# Editing a minibinder against a Cutibacterium avidum N-acetyltransferase

The target is an N-acetyltransferase from Cutibacterium avidum, or possibly one domain of it: MEGLLDRVDQVRCARTDGELIGFSRAISDGVQVALIQDLLVHPKWQRHGIGCHLLTSMMEHYSGLRQIVLLSDDIPEIVAFYESCGLHDIAREEGKAFVRYLYE

The starting design is a minibinder of 66 residues: SLEEEIRRFREEMEEYRREHRGEPPPPPIEEDVEAPIEYYSANGLEKAVTSTFPPDEGDLVFQFRN

Predicted complex (target, then binder):
């Protein structure tokens, strides 16, 4: 995936002893919405607060926008993580999200 | 470069996810952590913290693909 960071708005990284152990990126129009595309934490370093730190850093940066959006697997542990960081399942807000995957 | 490092990291995490689909993550490291966790933005170092074990949370990946 060449050029991944060319159009990204914000990047956050976590490192220990020089090793990259966490990463997040977001795109945004700078006015109304930001979309968080990645939130990755090395499995060995999960449950150390890294994911929440990366995510809340993004959300604080975008606190002046109308919405911050991401898509997640529908797995209870993952959903609980996002909720613990202050995001809301859009279904509980009486809303829906729709996606079309554009493979090839 | 940072972009190359991130691309490799994403590939490693994606491969891990494929190989361990449905498995719980490994246990957290319980030994004393010798190096702090350092957080960076595009403008360089933001914060360094000594790792402690904060309240449990799942730090998992989301993606549009796969």
């Amino acid at each position: 995936m060449e050029g991944l960071l060319d159009r990204v708005d914000q990047v956050r990284c976590a490192r220990t002893d020089g090793e990259l152990i966490g990463f997040s990126r977001a795109i945004s129009d700078g006015v109304q919405v930001a979309l968080i595309q990645d939130l990755l934490v090395h499995p060995k370093w999960q449950r150390h607060g890294i994911g929440c730190h990366l995510l809340t850093s993004m959300m604080e940066h975008y606190s002046g926008l109308r919405q911050i959006v991401l898509l997640s697997d529908d797995i209870p542990e993952i959903v609980a993580f996002y909720e613990s960081c202050g995001l809301h399942d859009i279904a509980r807000e009486e809303g829906k999200a729709f996606v079309r995957y554009l493979y090839e | 470069s940072l972009e190359e490092e991130i691309r490799r990291f994403r590939e490693e995490m994606e491969e891990y996810r494929r190989e361990h689909r449905g498995e719980p993550p490994p246990p957290p490291i319980e030994e004393d952590v010798e190096a702090p966790i350092e957080y960076y933005s595009a403008n360089g170092l933001e914060k360094a913290v000594t790792s402690t074990f904060p309240p449990d949370e799942g730090d998992l990946v989301f993606q549009f693909r796969n």

The site spans strands, helices and loops of the target. The binder's first helix lies across a largely nonpolar patch around target Phe23 and Leu40, forming salt bridges at its rim. The binder's first strand pairs with the target strand carrying Cys13 and Arg15, and its side chains reach toward target Trp45 and Ile50.

Every structure here is computed, and the effect of each edit is inferred from how a prediction model rates the interface, with nothing measured. Each variant is built on the baseline, the best design so far, and compared with it.

## 1. L2F and I37Q

Problem: What happens when L2F enlarges a side chain in the first helix and I37Q makes one in the first strand polar?

Solution: The predicted effect is negative, and the baseline stays. Binder Leu2 only grazes target Cys13 and Arg15, while Ile37 rests against target Trp45 and Ile50. The variant cannot be placed reliably. An amide may suit that nonpolar patch poorly, but either edit could be responsible.

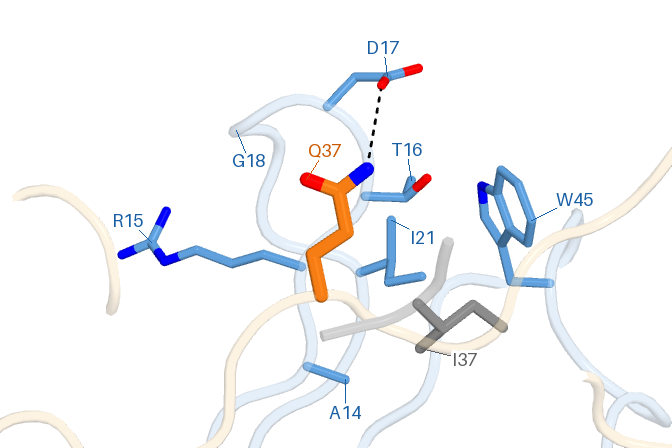
I37Q near target Ala14, Ile21 and Trp45, with the old side chain gray, the new one orange and target residues blue. The close-ups each come from a single predicted structure, whose polar contacts are dashed; the text goes by what most predictions agree on, which may be fewer bonds.

## 2. Q63N

Problem: Does it matter if Q63N shortens an amide side chain in the binder's C-terminal loop?

Solution: The predicted effect is neutral, so the edit is dropped. Gln63 brushes target Leu40, whereas Asn63 has no consistent partner. Binder Asn66 picks up target Leu71, without evident benefit.

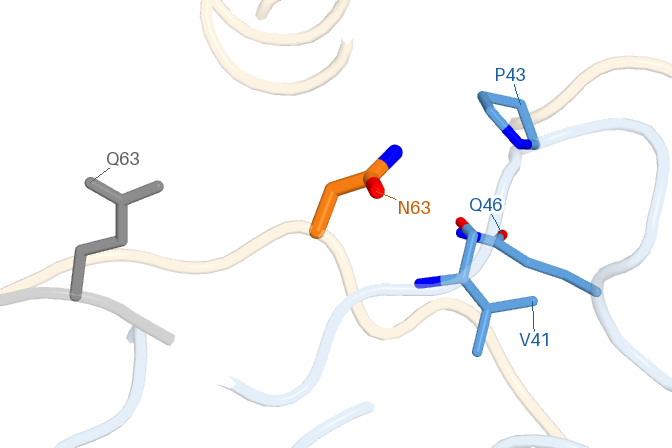
Q63N with target Val41, Pro43 and Gln46, the old binder overlaid on the new pose.

## 3. E38K and L60M

Problem: E38K reverses a charge on the first strand, and L60M puts a more flexible side chain in the C-terminal loop. What follows?

Solution: Together they have a neutral predicted effect, and neither is kept. Lys38 retains the hydrogen bond of Glu38 to target Arg15, plausibly because it joins backbone to backbone. Met60 settles against target Ile78, which Leu60 only skims.

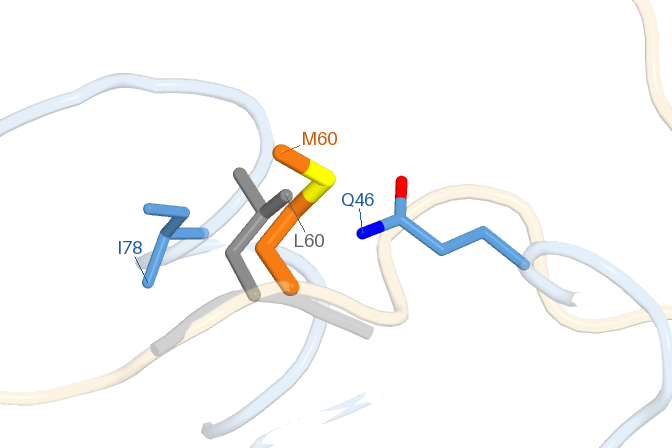
L60M beside target Gln46 and Ile78.

## 4. P26Q

Problem: How does the design respond when P26Q removes a rigid ring from the loop after the first helix?

Solution: The predicted effect is negligible, and proline stays. Pro26 lies against target Pro43, while Gln26 just reaches target Arg47. Binder Asp59 and Leu60 gain contact with target Ile50 and Glu77 respectively, which may offset the loss.

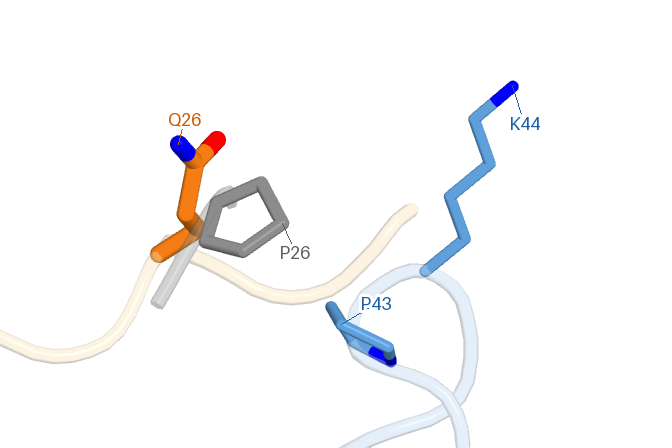
P26Q near target Pro43 and Lys44.

## 5. F64M

Problem: Suppose F64M trades an aromatic ring near the binder's C terminus for a flexible thioether. Which way does the prediction move?

Solution: Hardly at all: the effect is neutral, and the edit is left behind. Phe64 has no persistent contact, and Met64 merely grazes target Asp73. A hydrogen bond also appears from binder Asp59 to the backbone of target His48.

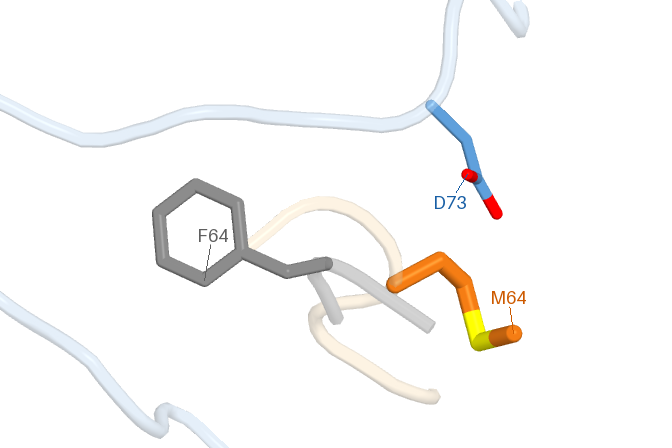
F64M with target Asp73, the old binder overlaid on the new pose.

## 6. R65V

Problem: What does R65V do by replacing a long, charged side chain in the same loop with a short, nonpolar one?

Solution: Its predicted effect is neutral, leaving the baseline unchanged. Arg65 leans on target Tyr103, and Val65 finds no lasting replacement. That contact appears to contribute little.

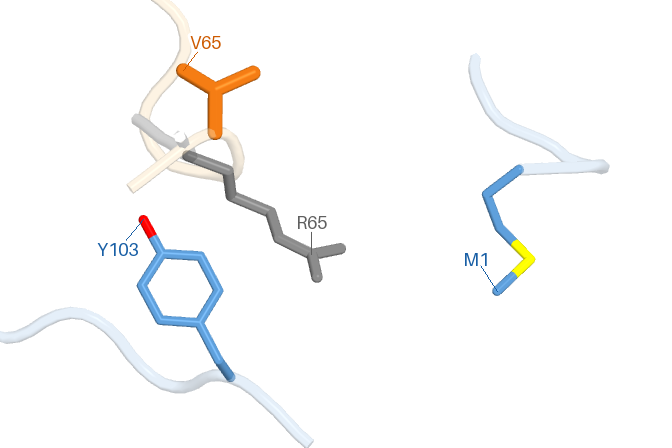
R65V with target Met1 and Tyr103.

## 7. A35V and D56E

Problem: A35V adds branching in the first strand, while D56E lengthens an acidic loop residue. How does the pair fare?

Solution: The predicted effect is positive, and both edits enter the baseline. Ala35 makes a backbone hydrogen bond to target Thr16 and touches target Asp17. Val35 instead sits against target Trp45 and His48. Glu56 loses the faint contact of Asp56 with target Arg47, which binder Phe53 now meets, and binder Asp59 stops packing against target Gly51.

Valine favors strands and offers aromatic rings more nonpolar surface than alanine does. That may explain the gain, although neither edit is tested alone.

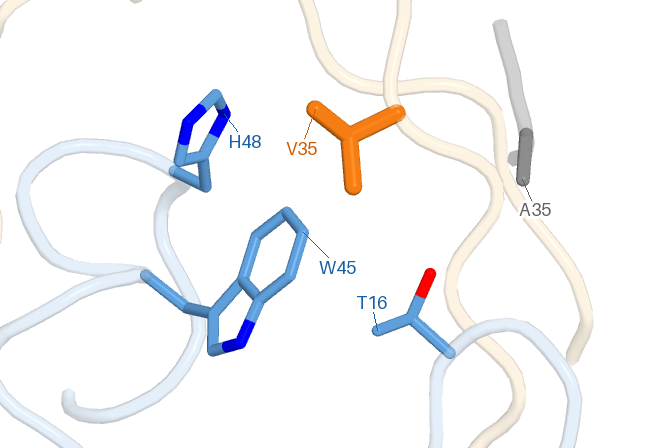
A35V with target Thr16, Trp45 and His48, the old binder overlaid on the new pose.

## 8. Y16R

Problem: What comes of Y16R, which exchanges an aromatic residue in the first helix for a charged one?

Solution: This edit has a negative predicted effect, so tyrosine remains. Both side chains contact target Pro43, so a change of partner does not explain it. Aromatic faces often stack well on proline, and arginine may be a poorer substitute.

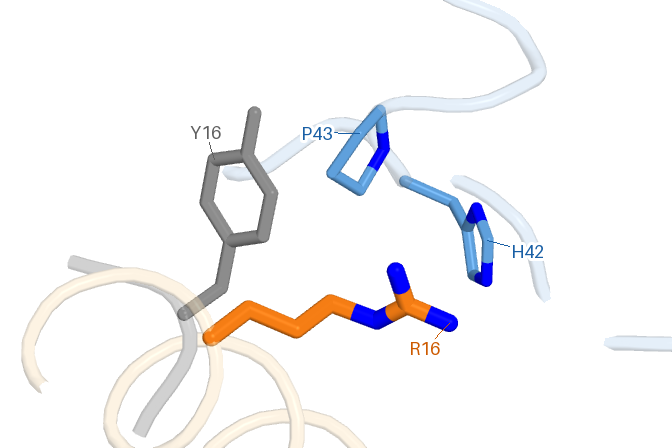
Y16R beside target His42 and Pro43.

## 9. I37P and F64S

Problem: What if I37P puts proline in the first strand while F64S puts a small polar residue in the C-terminal loop?

Solution: The predicted effect is strongly negative, and both are discarded. In the baseline, Ile37 meets target Ile50, and Phe64 skims target Asp38, Leu40 and Leu71. The variant has no trustworthy binding position. Proline lacks a backbone NH and often disrupts strands, making I37P the likelier cause, though the pair does not isolate it.

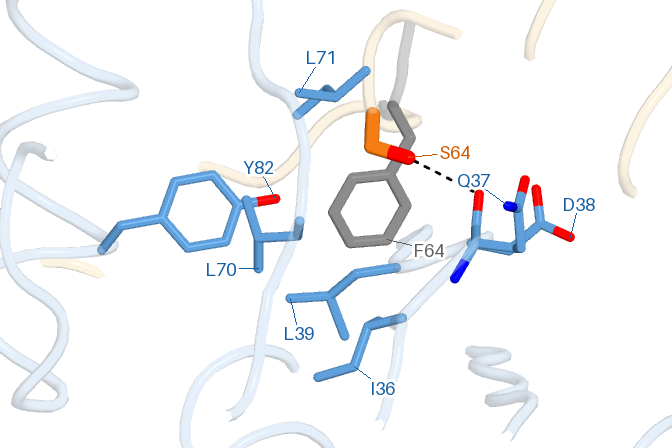
F64S among target Asp38, Leu39, Leu71 and Tyr82.

## 10. I6T and F64W

Problem: I6T makes a residue of the first helix smaller and more polar, and F64W enlarges a ring in the C-terminal loop. What is the net result?

Solution: A neutral predicted effect, with neither edit retained. Thr6 keeps the contact of Ile6 with target Phe23 but loses target Leu5. Trp64 engages more fully than Phe64, lying along target Leu71, Ser72 and Asp73 and hydrogen bonding to target Tyr101. Nearby loop contacts also rearrange. Gains and losses may cancel, or each may matter little.

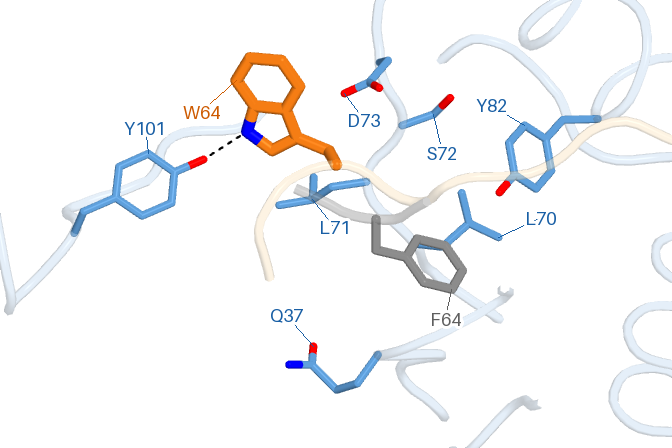
F64W with target Leu71, Ser72, Asp73 and Tyr101.

## 11. F62P

Problem: How does the C-terminal loop take F62P, which swaps phenylalanine for a residue that restricts the backbone?

Solution: The effect is predicted to be negative, and Phe62 stays. It lightly touches target Leu39, Leu40, Val41 and Ile78, while Pro62 grazes target Gln46 and Ile78. Binder Asp59 gains a backbone hydrogen bond with target Arg47, but binder Leu60 leaves target Phe81. Since the direct contacts are faint, the cost may lie in the loop's shape.

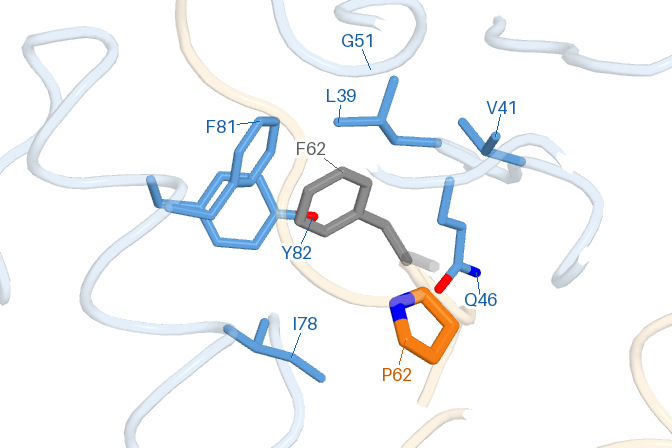
F62P near target Leu39, Val41, Gln46 and Ile78.

## 12. F64A

Problem: What happens when F64A cuts a ring in that loop back to a methyl group?

Solution: The baseline stands, as the predicted effect is neutral. Of the light contacts made by Phe64, alanine keeps only target Leu71, and binder Phe53 parts from target Arg47. Together with the methionine and tryptophan variants, this suggests that size matters little at position 64, adding to the suspicion of I37P in variant 9.

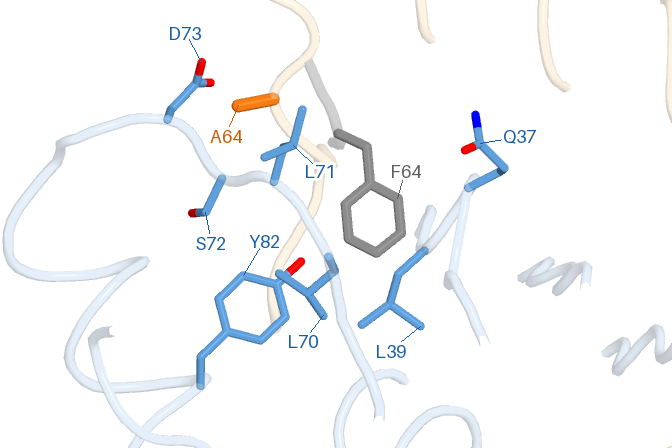
F64A with target Gln37, Leu39 and Leu71.

## 13. V35F and Y40K

Problem: Within the first strand, V35F adds an aromatic ring and Y40K replaces another with a charge. What would you expect?

Solution: The predicted effect is large and negative, so neither survives. In the baseline, Val35 nestles against target Trp45 and His48, while Tyr40 pairs with the backbone of target Cys13 and rests on target Arg15. No dependable pose emerges for the variant. Phenylalanine might crowd its neighbors, or lysine might repel target Arg15, but these possibilities cannot be separated.

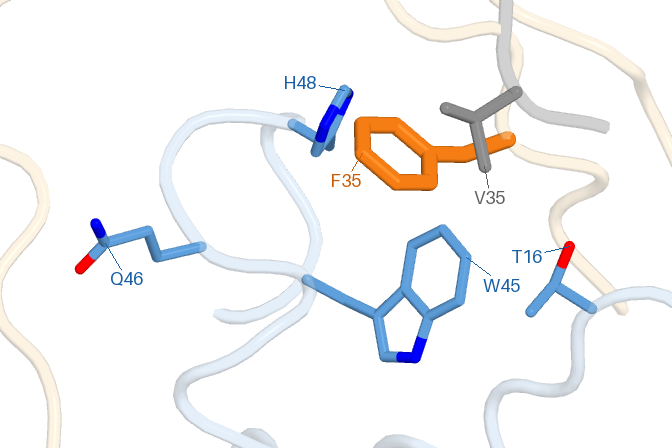
V35F with target Thr16, Trp45, Gln46 and His48, the variant overlaid on the earlier design's pose.

## 14. Y39V

Problem: Where does Y39V take the design, putting a small branched residue in place of an aromatic one in the first strand?

Solution: The predicted effect is positive, and this variant becomes the baseline. Tyr39 contacts target Ala14, Ile50, His53 and Leu54, whereas Val39 lies against target Arg12. Binder Ile29 and Glu31 gain backbone hydrogen bonds to target His48, and binder Val33 takes over target Trp45 from Val35. In the helix, Glu5 and Arg10 lose their packing with target Leu20 and Leu4 respectively.

These exchanges suggest that the strand slides along the target. Removing the bulky ring may permit a better overall fit.

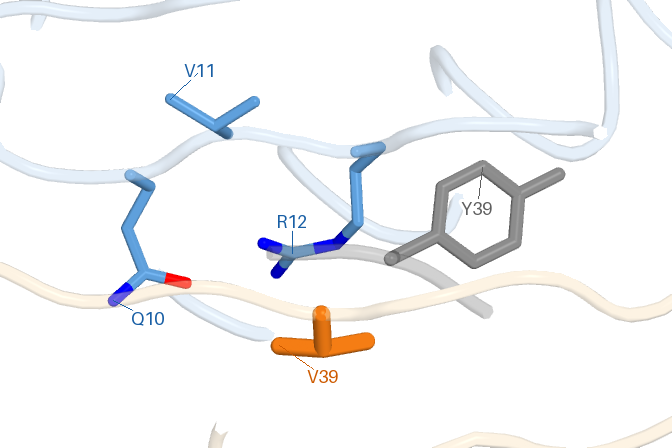
Y39V with target Gln10, Val11 and Arg12, the old binder overlaid on the new pose.

## 15. P36R

Problem: What follows when P36R replaces a proline in the first strand with a long, charged residue?

Solution: The edit joins the baseline with a positive predicted effect. Both residues pair with the backbone of target Arg15, originally the partner of binder Glu38, which supports the idea of a shifted strand. Arg36 gives up proline's packing against that residue. Binder Val33 and Glu34 now engage target Thr16, and binder Val35 moves from target Ile21 to Ile50. Binder Pro26 and Ile37 release target Pro43 and Leu54 respectively.

Arginine gains no side-chain contact, so the benefit may come from restoring a backbone NH and allowing a more regular strand.

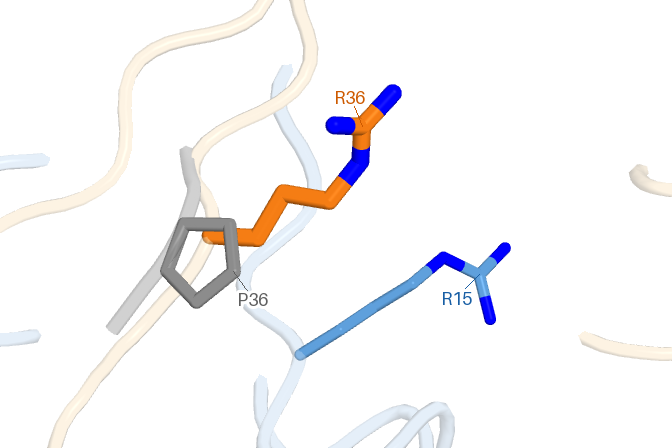
P36R beside target Arg15.

## 16. Q63D

Problem: Does anything change when Q63D introduces an acid into the C-terminal loop?

Solution: The predicted effect is neutral, and glutamine is kept. By now Gln63 pairs with the backbone of target Leu39 and touches target Tyr82, and Asp63 does likewise. Its hydrogen bond to another stretch of target backbone moves from Leu71 to Asp73, and it adds one to target Tyr82. Repulsion from target Asp73 may cancel any gain.

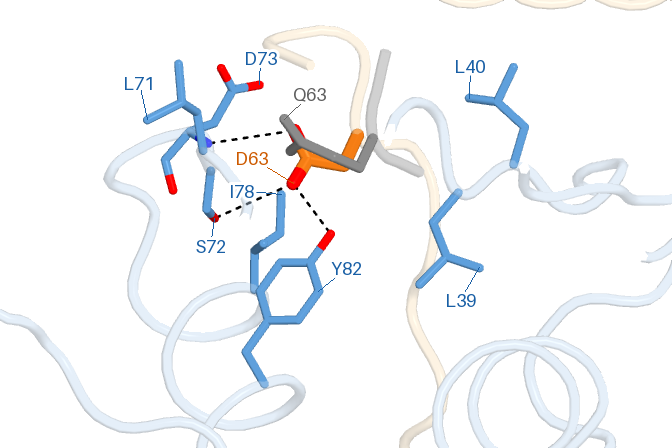
Q63D among target Leu39, Leu71, Asp73 and Tyr82.

## 17. V61A

Problem: What is the result of V61A, which trims a nonpolar side chain in the same loop?

Solution: The predicted effect is negligible, so valine stays. Val61 sits against target Leu39, Gly51 and Phe81, with a backbone hydrogen bond to target Gln46. Ala61 keeps target Leu39 and Phe81 and exchanges the others for Leu40 and Val41. The loop seems able to settle around either side chain.

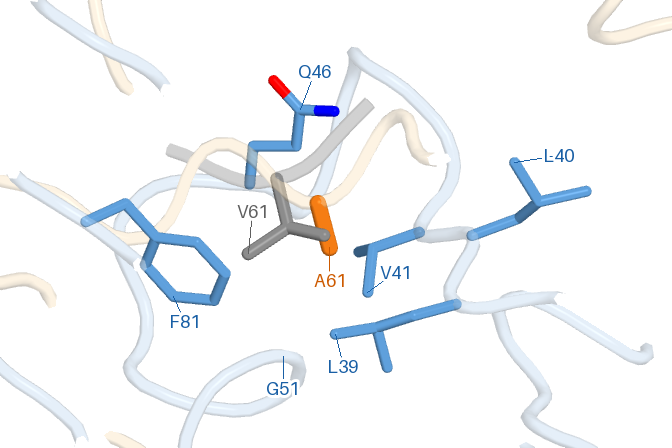
V61A with target Leu39, Leu40, Val41 and Phe81.

## What this target wants from a binder

The best design carries A35V, P36R, Y39V and D56E: SLEEEIRRFREEMEEYRREHRGEPPPPPIEEDVEVRIEVYSANGLEKAVTSTFPPEEGDLVFQFRN

Its modelled interface is confident, and the combined predicted effect relative to the start is strongly positive.

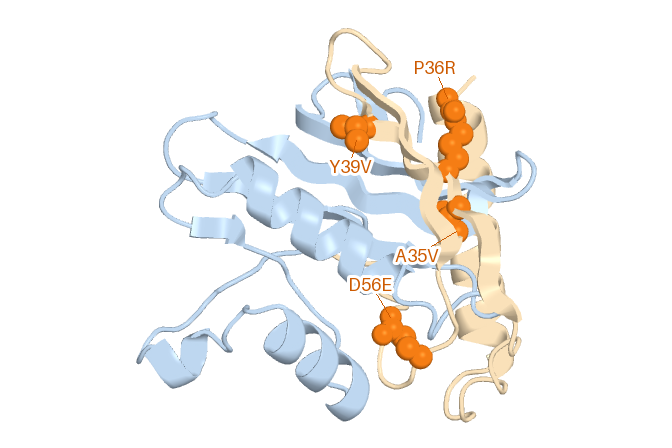
The whole final complex, with the target pale blue, the binder pale orange and side chains that differ from the start as orange spheres.

The predictions favor a helix with a nonpolar face and charged edges. Binder Ile6, Phe9 and Met13 cover the patch around target Phe23, Leu40 and His42. Binder Glu5, Arg10 and Arg17 form salt bridges with target Arg15, Asp38 and Asp73 respectively. Most of these roles rest on the modelled structure alone, but position 16 is tested directly and prefers tyrosine to arginine against target Pro43.

They also favor a regular strand, with binder positions 36, 38 and 40 pairing through their backbones with target Arg15, Cys13 and Val11. Arginine outperforms proline at 36. Compact, branched, nonpolar side chains suit positions 33, 35, 37 and 39. Proline or glutamine at 37, phenylalanine at 35 and lysine at 40 are best avoided, although each is seen only alongside another edit.

The C-terminal loop makes broad contact, including hydrogen bonds from binder Asp59 to the target backbone around Gly49, yet it tolerates the edits tried at 60, 61, 63 and 65, and methionine, tryptophan or alanine at 64. Extra contacts from those edits bring no clear predicted gain. Here the predictions chiefly favor keeping phenylalanine at 62 and avoiding proline in its place.